# Designing a minibinder for a Prevotellaceae outer membrane barrel

The target is an outer membrane beta-barrel protein from Prevotellaceae, and the sequence used here may be just one domain of it. The site is a sheet of beta strands and their connecting loops. The starting design, a 68-residue minibinder, pairs its second strand with a target strand and lays a helix across the sheet.

Target sequence: MKPVNGNSYNDVEASINLRPSFGIWYPSFTASIDKQWFDMETHDGKSLNKPMASFRFDNTLNTKLGMFTWMMSYITKGHEENQYLYKPMFCTNVSVYKAFLKNRLSFQLFIYDLFGTNNSHMIAHFGKMKEMVYDGLSTSKVSLTIRYKFNTTRSKYKGTGAGESQKNRM

Starting design: GLTIDIKLVKDKNGNDVLIITFTDDDDDDDDDDDEAYRAFRRFQRKHFLPGFEQLQEENFEIFLNDDN

A model of the two together, with the target as the first chain:
Amino acid sequence: MKPVNGNSYNDVEASINLRPSFGIWYPSFTASIDKQWFDMETHDGKSLNKPMASFRFDNTLNTKLGMFTWMMSYITKGHEENQYLYKPMFCTNVSVYKAFLKNRLSFQLFIYDLFGTNNSHMIAHFGKMKEMVYDGLSTSKVSLTIRYKFNTTRSKYKGTGAGESQKNRM
Amino acid sequence: GLTIDIKLVKDKNGNDVLIITFTDDDDDDDDDDDEAYRAFRRFQRKHFLPGFEQLQEENFEIFLNDDN
Repeated sequence: MKPVNGNSYNDVEASINLRPSFGIWYPSFTASIDKQWFDMETHDGKSLNKPMASFRFDNTLNTKLGMFTWMMSYITKGHEENQYLYKPMFCTNVSVYKAFLKNRLSFQLFIYDLFGTNNSHMIAHFGKMKEMVYDGLSTSKVSLTIRYKFNTTRSKYKGTGAGESQKNRM
Repeated sequence: GLTIDIKLVKDKNGNDVLIITFTDDDDDDDDDDDEAYRAFRRFQRKHFLPGFEQLQEENFEIFLNDDN
């Protein structure tokens, strides 16, 4: 007998955030937990009720050499909807921001998943007969953003709007 | 591969701001059009991306509004 419609899904979430400051150091800590009750039958007979906790630790150092940021995220094993994260996930991002020319020019370097650890380890359940396993996708990337401000207090039509000379990705 | 995004916007004082973003995403080996990839992207969007987007917005707002 295969599962039929009539599944119920209930979800409760709780979180806390702490943001003290220590001179040039602005840490932020967030912890949350999510618990679901999902009555879907699975191929292996396991419930979809394991809680999932997440922890985030963001740090900003506001120095004269620039604004340095690093963000660390950790997610425990657990169930979310029809998915099971069977290994914890961890991600580290870093950023450097510096402005020049009295805030008319800025550079921002951003590195997503610096250590290449943000890999998926998931099982998606589609009732009793079908499971899909996804393992191992790395998502590391690097971005450099340059911002330059024109001092154009005179109203000229050429200087209006974000769509004037936009170029798409290659 | 490398992506280049170019935008021209106005700050709150009416100045023009040129924004150029170079992004290098070195994940050429993935075939990412299946259900597992889409499930991972939903999970990532929910759990990791808001912090990244928030930092991008905060730095952009600092640049637009900070006159030192």

All structures and binding outcomes here are computed predictions, not measurements. Each design makes its replacements in the best binder so far and is compared with it.

## I4T, V17L and F43Y

Does predicted binding go down after I4T, V17L and F43Y? No, it stays about level, and they are not kept. On the binder's helix, Tyr43 retains the target's Met52 and Glu80 but trades Ile75, Met89 and Met122 for Leu85, suggesting an accommodating patch. Binder Leu17 leans on target Lys149, while position 4 has no lasting contact.

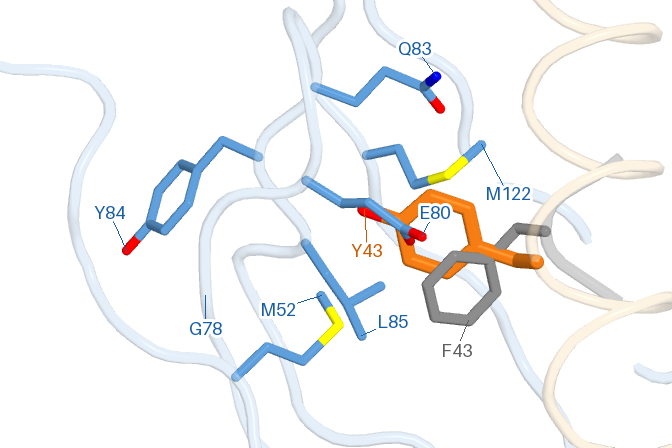
F43Y near target Met52, Glu80, Leu85 and Met122, with the old side chain gray, the new one orange and target residues blue. In every panel, a dashed line is a polar contact in that particular model; the text goes by what most predictions agree on, which may be fewer bonds.

## L8P, L18I and E61Q

Should I prioritize L8P, L18I and E61Q when choosing binders to make? There is no particular reason to: predicted binding hardly changes, so they are set aside. Binder Ile18 keeps the backbone pairing with target Tyr148 and adds contact with Phe150. Positions 8 and 61 make no steady contact before or after.

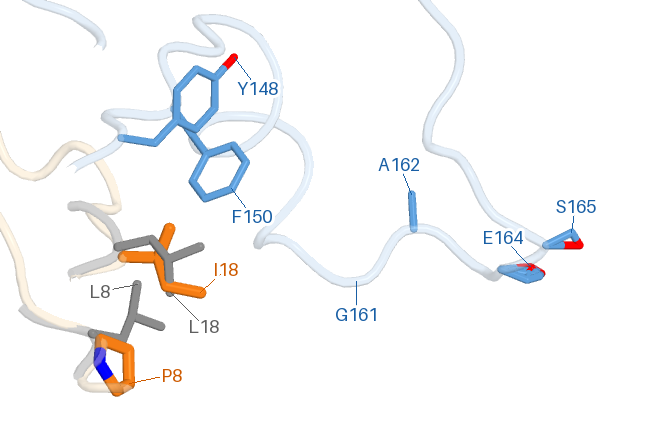
L18I and L8P, shown with target Tyr148 and Phe150.

## T3S, L18I and F52H

Is binding gained or reduced with T3S, L18I and F52H? Neither, in the prediction, and the best design so far stands. Binder His52 rests on target Phe110 as phenylalanine did, so a more polar ring seems tolerable. Ile18 sits against the target's Tyr148 and Phe150, while Ser3 stays out of the interface.

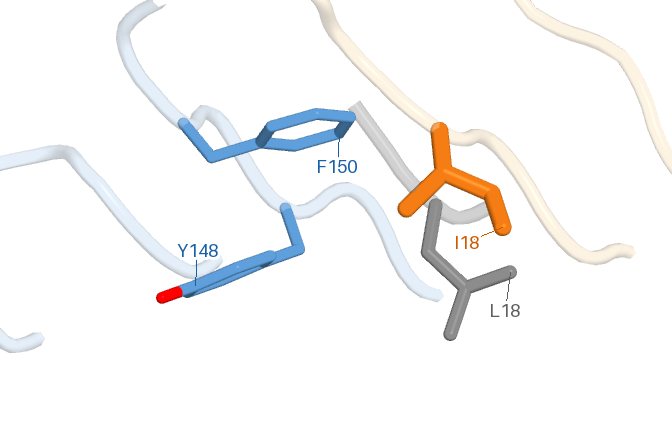
L18I beside target Tyr148 and Phe150.

## D11H, D26N and N59L

True or false: D11H, D26N and N59L weaken the binder. False, it is predicted to become stronger, and all three carry forward. The binder's loop residue 26, which only grazed target Ser140, now hydrogen bonds to its backbone and touches Thr139. On the helix, Leu59 meets target Tyr97 and Gln108 as asparagine did, but a nonpolar side chain may suit the tyrosine ring better. The gain comes even though D11H gives up a salt bridge to target Lys149.

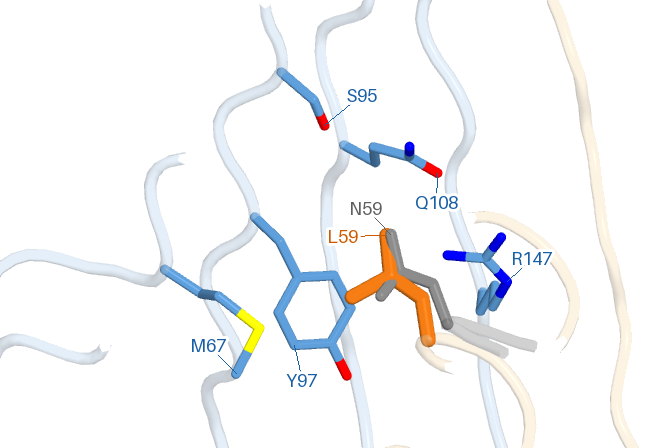
N59L near target Tyr97 and Gln108.

## D16H, A36S and F63Y

Can you tell me whether D16H, A36S and F63Y improve or worsen binding? They are predicted to worsen it and are dropped. Binder Tyr63 hydrogen bonds to the target's backbone but loses phenylalanine's contacts with Asn103, Leu105 and Tyr148. Ser36 scarcely reaches target Tyr134, where alanine sat snugly, and His16 loses a hydrogen bond to target Asn151. Any of these could contribute.

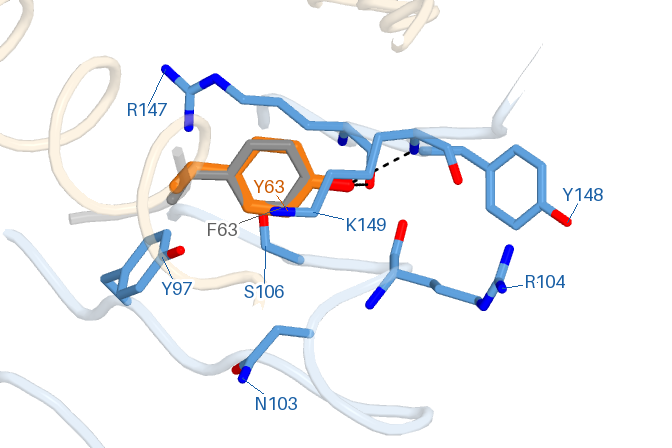
F63Y among target Asn103, Arg104, Ser106, Arg147, Tyr148 and Lys149.

## D27E, L49M and F60D

Would the D27E, L49M and F60D variant bind less well than the best design so far? No, it is expected to bind better, and it takes over. Binder Phe60 only brushed target Arg147, whereas Asp60 forms a salt bridge with it. Met49 reaches target Tyr112, which leucine did not, and binder Gln44 gains a hydrogen bond to the same tyrosine. Glu27 has no steady contact here, so the helix changes are the likelier explanation.

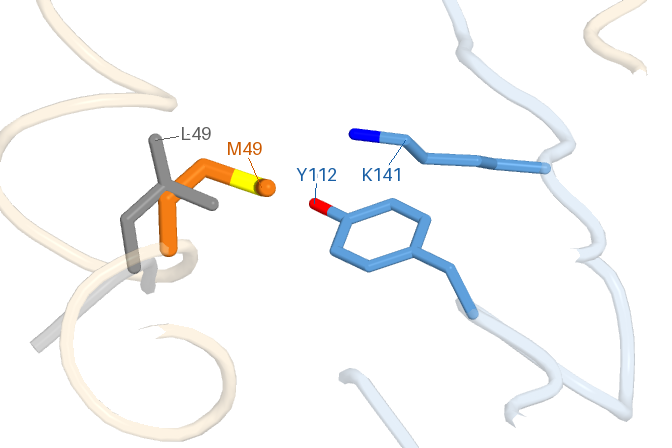
L49M with target Tyr112 and Lys141.

## D25S, F52M and D66G

After D25S, F52M and D66G, does predicted binding fall? No, it rises, and this becomes the best design so far. Binder Ser25 stays against target Lys141 and adds a hydrogen bond to the Ser140 backbone. Met52 keeps the binder's contact with target Phe110. In the tail, Gly66 bonds through its backbone to target Asn103 and Lys149, perhaps helped by glycine's flexibility. Their separate contributions are unknown.

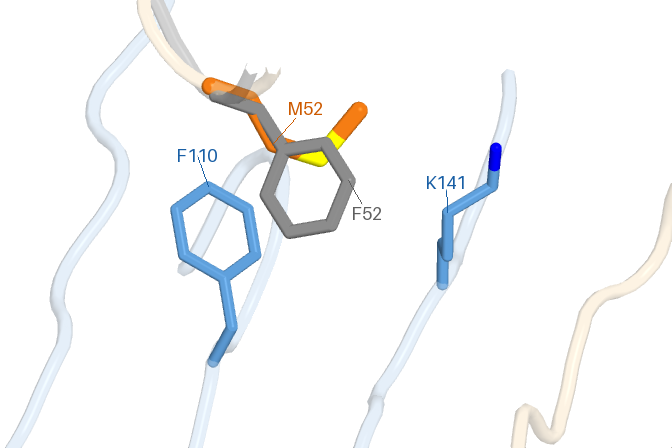
F52M with target Phe110 and Lys141.

## L18F, T23D and R42N

Are L18F, T23D and R42N worth prioritizing? No, predicted binding falls sharply, and they are discarded. The contacts do little to explain this. Binder Phe18 still pairs with target Tyr148, Asp23 keeps threonine's partners Lys141 and Ser143, and position 42 has none. Aspartate suits beta strands less well than threonine, which may matter, and the helix loses some contact with target Tyr134 and Ser138.

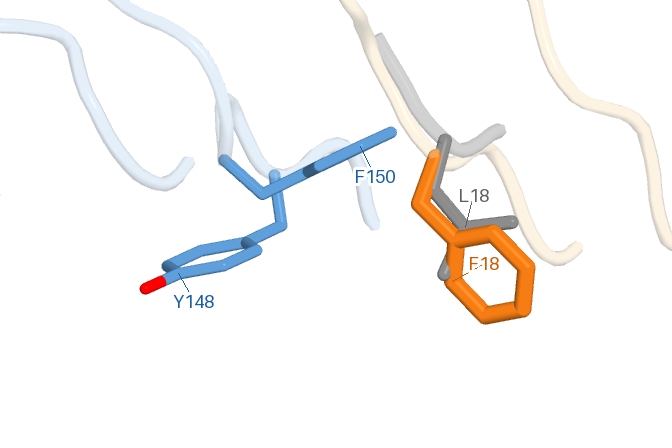
L18F beside target Tyr148 and Phe150.

## T23G, G51Q and G66N

Do T23G, G51Q and G66N bring a gain or a reduction in binding? A predicted reduction, so none is kept. Binder Gly23 loses the hydrogen bond to target Ser143 and the contact with Lys141, and may loosen the strand. Gln51 adds contacts with target Arg56, Asp58, Met71 and Ser73, while Asn66 retains glycine's backbone bonds. Extra contacts evidently do not guarantee a better design.

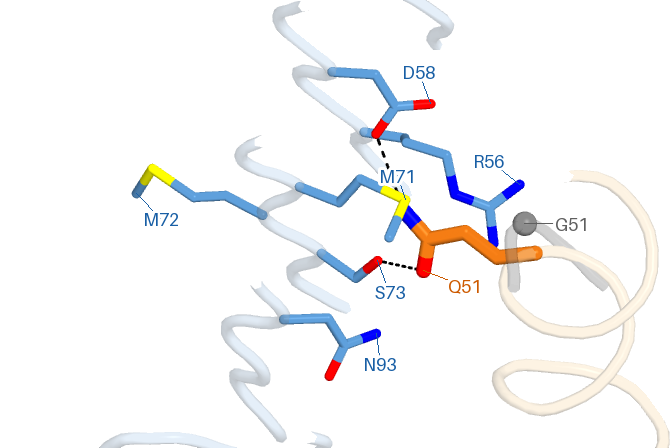
G51Q among target Arg56, Asp58, Met71 and Ser73.

## N15E, L18I and D24Y

True or false: N15E, L18I and D24Y make a weaker binder. False, predicted binding barely shifts, and they are left behind. Binder Glu15 exchanges a hydrogen bond to the target's Thr153 backbone for contact with Lys149 and Thr152. Ile18 and Tyr24 preserve pairing with target Tyr148 and Val142, as backbone bonds can with quite different side chains.

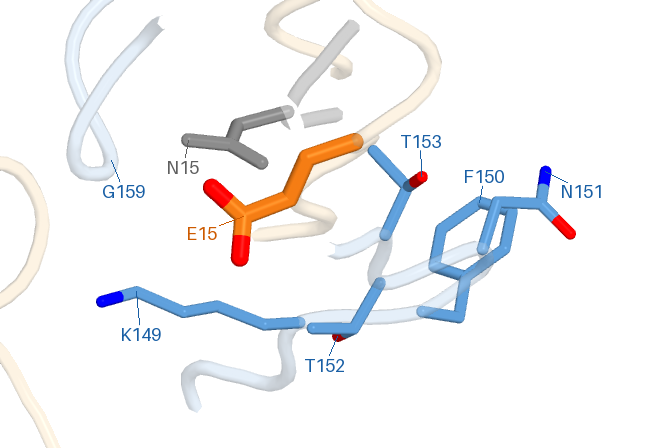
N15E near target Lys149, Thr152 and Thr153.

## R41K, G51F and N68M

Do R41K, G51F and N68M improve or worsen binding? They worsen it in the model and are not adopted. Binder Lys41 loses arginine's hydrogen bond to target Thr139, and Met68 has no lasting contact. Phe51 presses against target Arg56, Asp58 and Met71. Both glutamine and phenylalanine at binder position 51 appear in poorer designs, hinting that the helix has little room there.

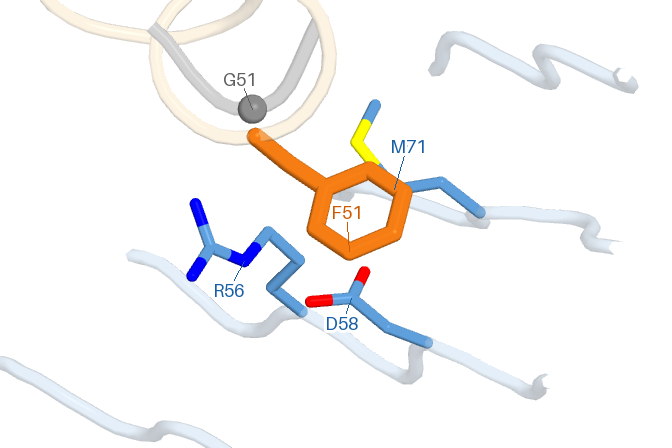
G51F against target Arg56, Asp58 and Met71.

## F40R, Q56T and G66D

Would a variant with F40R, Q56T and G66D bind less well? Yes, that is the prediction, so the best design so far remains. Binder Arg40 shifts from the target's Leu137 and Ser138 toward Tyr134 and Asp135, placing a charge where a nonpolar ring lay. The shorter Thr56 loses glutamine's hydrogen bonds to target Gln108 and Thr145. Asp66 restores the starting residue, and like asparagine may fit the tail less well than glycine.

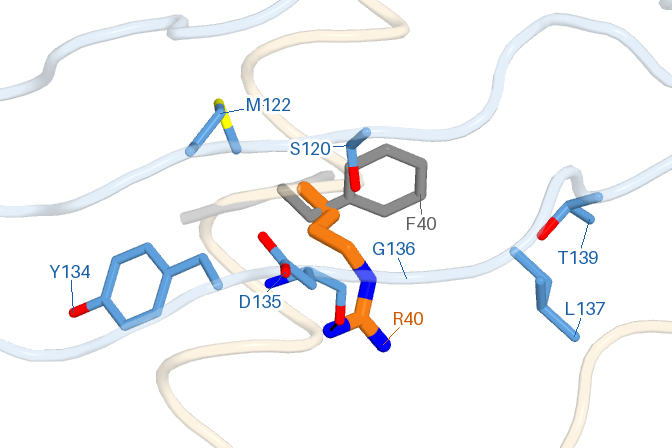
F40R near target Ser120, Tyr134, Asp135 and Leu137.

## K12L, A36L and Q44H

Does binding drop after K12L, A36L and Q44H? Yes, it is predicted to, and they go no further. Binder Leu36 adds contact with target Met132, but its helix neighbors at 35, 37 and 39 lose contacts, possibly displaced by its bulk. With serine also appearing in a poorer design, position 36 may want something both small and nonpolar. His44 keeps a hydrogen bond to target Tyr112 but swaps Thr139 for Asn118. Position 12 stays clear of the target.

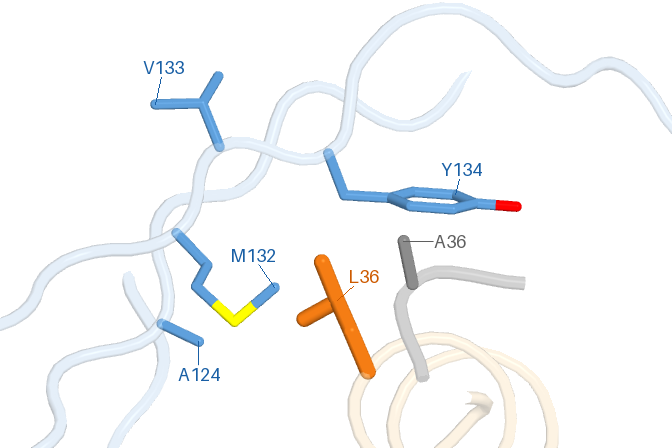
A36L beside target Met132 and Tyr134.

## F43L, L59M and L64T

Should F43L, L59M and L64T move up my list? Not particularly: predicted binding is about the same, so they are not carried on. Binder Leu43 keeps target Met89 and exchanges Ile75 and Met122 for Leu85, again suggesting tolerance. Met59 remains on target Tyr97 and Gln108 while reaching Met67. Position 64 only skims target Lys149 either way.

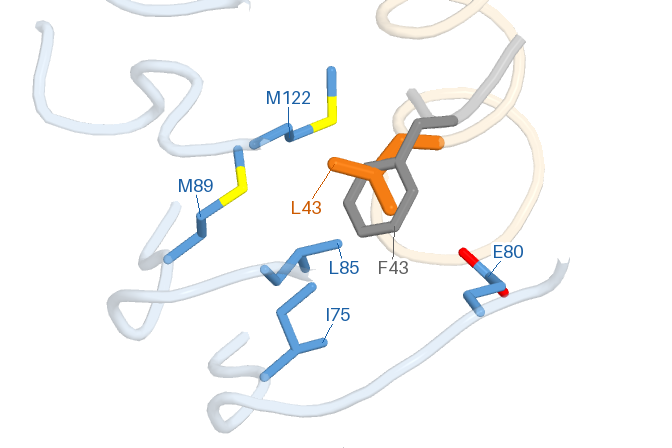
F43L among target Ile75, Leu85, Met89 and Met122.

## K12T, I19V and N26F

Is binding gained or reduced with K12T, I19V and N26F? It is greatly reduced in the prediction, and they are rejected. Binder Phe26 keeps backbone pairing with target Ser140 but cannot make asparagine's side-chain hydrogen bonds to the backbone of Ser138 and Ser140. Neighboring Ser25 loses its bond too. Val19 still touches target Arg147 and Thr12 has no steady partner, making position 26 the leading suspect.

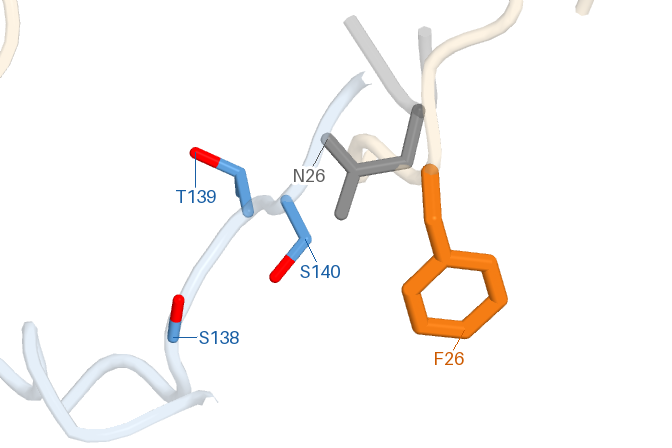
N26F beside target Ser138, Thr139 and Ser140.

## A39S, L55Y and D60E

True or false: A39S, L55Y and D60E weaken binding. True, according to the model, and they are not retained. Binder Glu60 loses the salt bridge to target Arg147 despite carrying the same charge, so side-chain length probably matters. Tyr55 gains a hydrogen bond to target Thr69 but gives up leucine's contact with Phe110. Ser39 stays against target Tyr134.

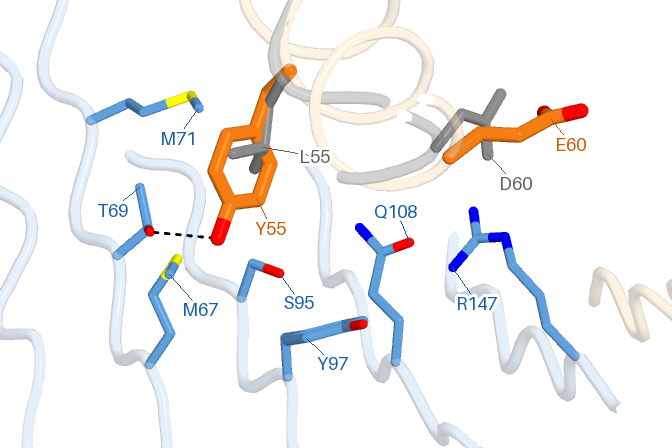
L55Y and D60E with target Thr69, Met71, Ser95 and Arg147.

## K12Q, A39Q and Q44E

Can you say whether K12Q, A39Q and Q44E help or hurt binding? Neither, as they look neutral in the prediction, and the best design so far is unchanged. Binder Glu44 preserves glutamine's hydrogen bonds to target Tyr112 and Thr139. Gln39 stays on target Tyr134 and adds a bond to Gln83, while Gln12 makes no steady contact.

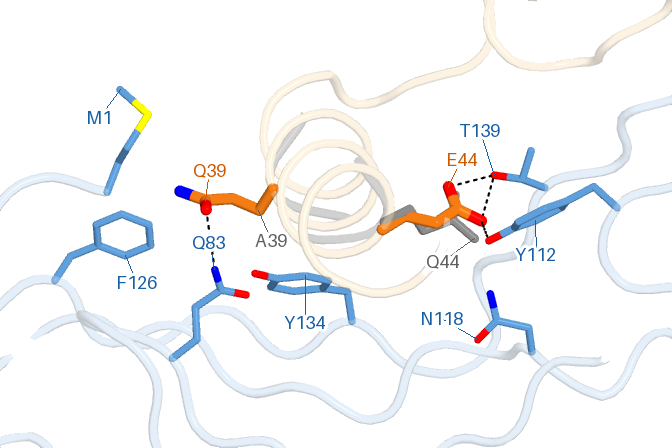
Q44E and A39Q with target Gln83, Tyr112, Tyr134 and Thr139.

## The best design and what the target wants

The best design overall carries D11H, D25S, D26N, D27E, L49M, F52M, N59L, F60D and D66G. It is predicted to bind far better than the start, with a confidently modeled interface.

Final design: GLTIDIKLVKHKNGNDVLIITFTDSNEDDDDDDDEAYRAFRRFQRKHFMPGMEQLQEELDEIFLNGDN

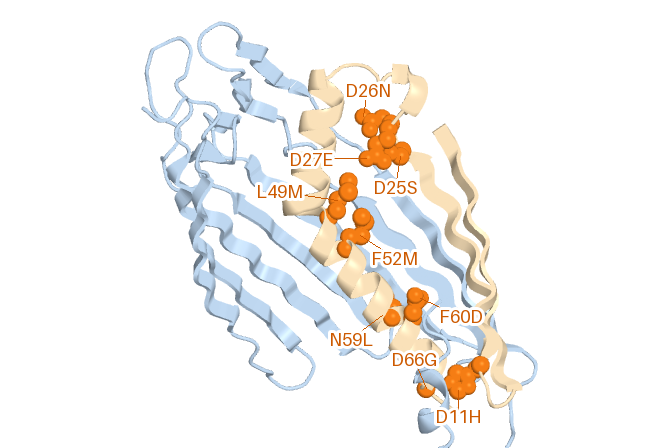
The whole final complex, with the target pale blue, the binder pale orange and side chains that differ from the start as orange spheres.

Because replacements come in groups, lessons about single positions are inferences. The predictions favor an intact binder strand from 16 to 24, paired with the target from Phe150 to Val142. They favor threonine at binder position 23, followed by the small hydrogen-bonding Ser25 and Asn26 against the target's backbone around Ser140.

Along the binder's helix, they favor nonpolar side chains: Ala36 on target Tyr134, Phe40 on Leu137, Met49 on Tyr112, Met52 and Leu55 on Phe110, and Leu59 on Tyr97. Binder Phe48 and Phe63 spread across broad patches near target Met89 and Arg147, respectively. The favored polar links are binder Gln44 or Glu44 to target Tyr112 and Thr139, Gln56 to Gln108 and Thr145, and Asp60 to Arg147. Position 43 tolerates tyrosine or leucine, and position 18 tolerates isoleucine.

The predictions favor keeping glycine at binder positions 51 and 66. They argue against aspartate or glycine at 23, a bulky ring at 26, serine or leucine at 36, arginine at 40 and a longer acid at 60.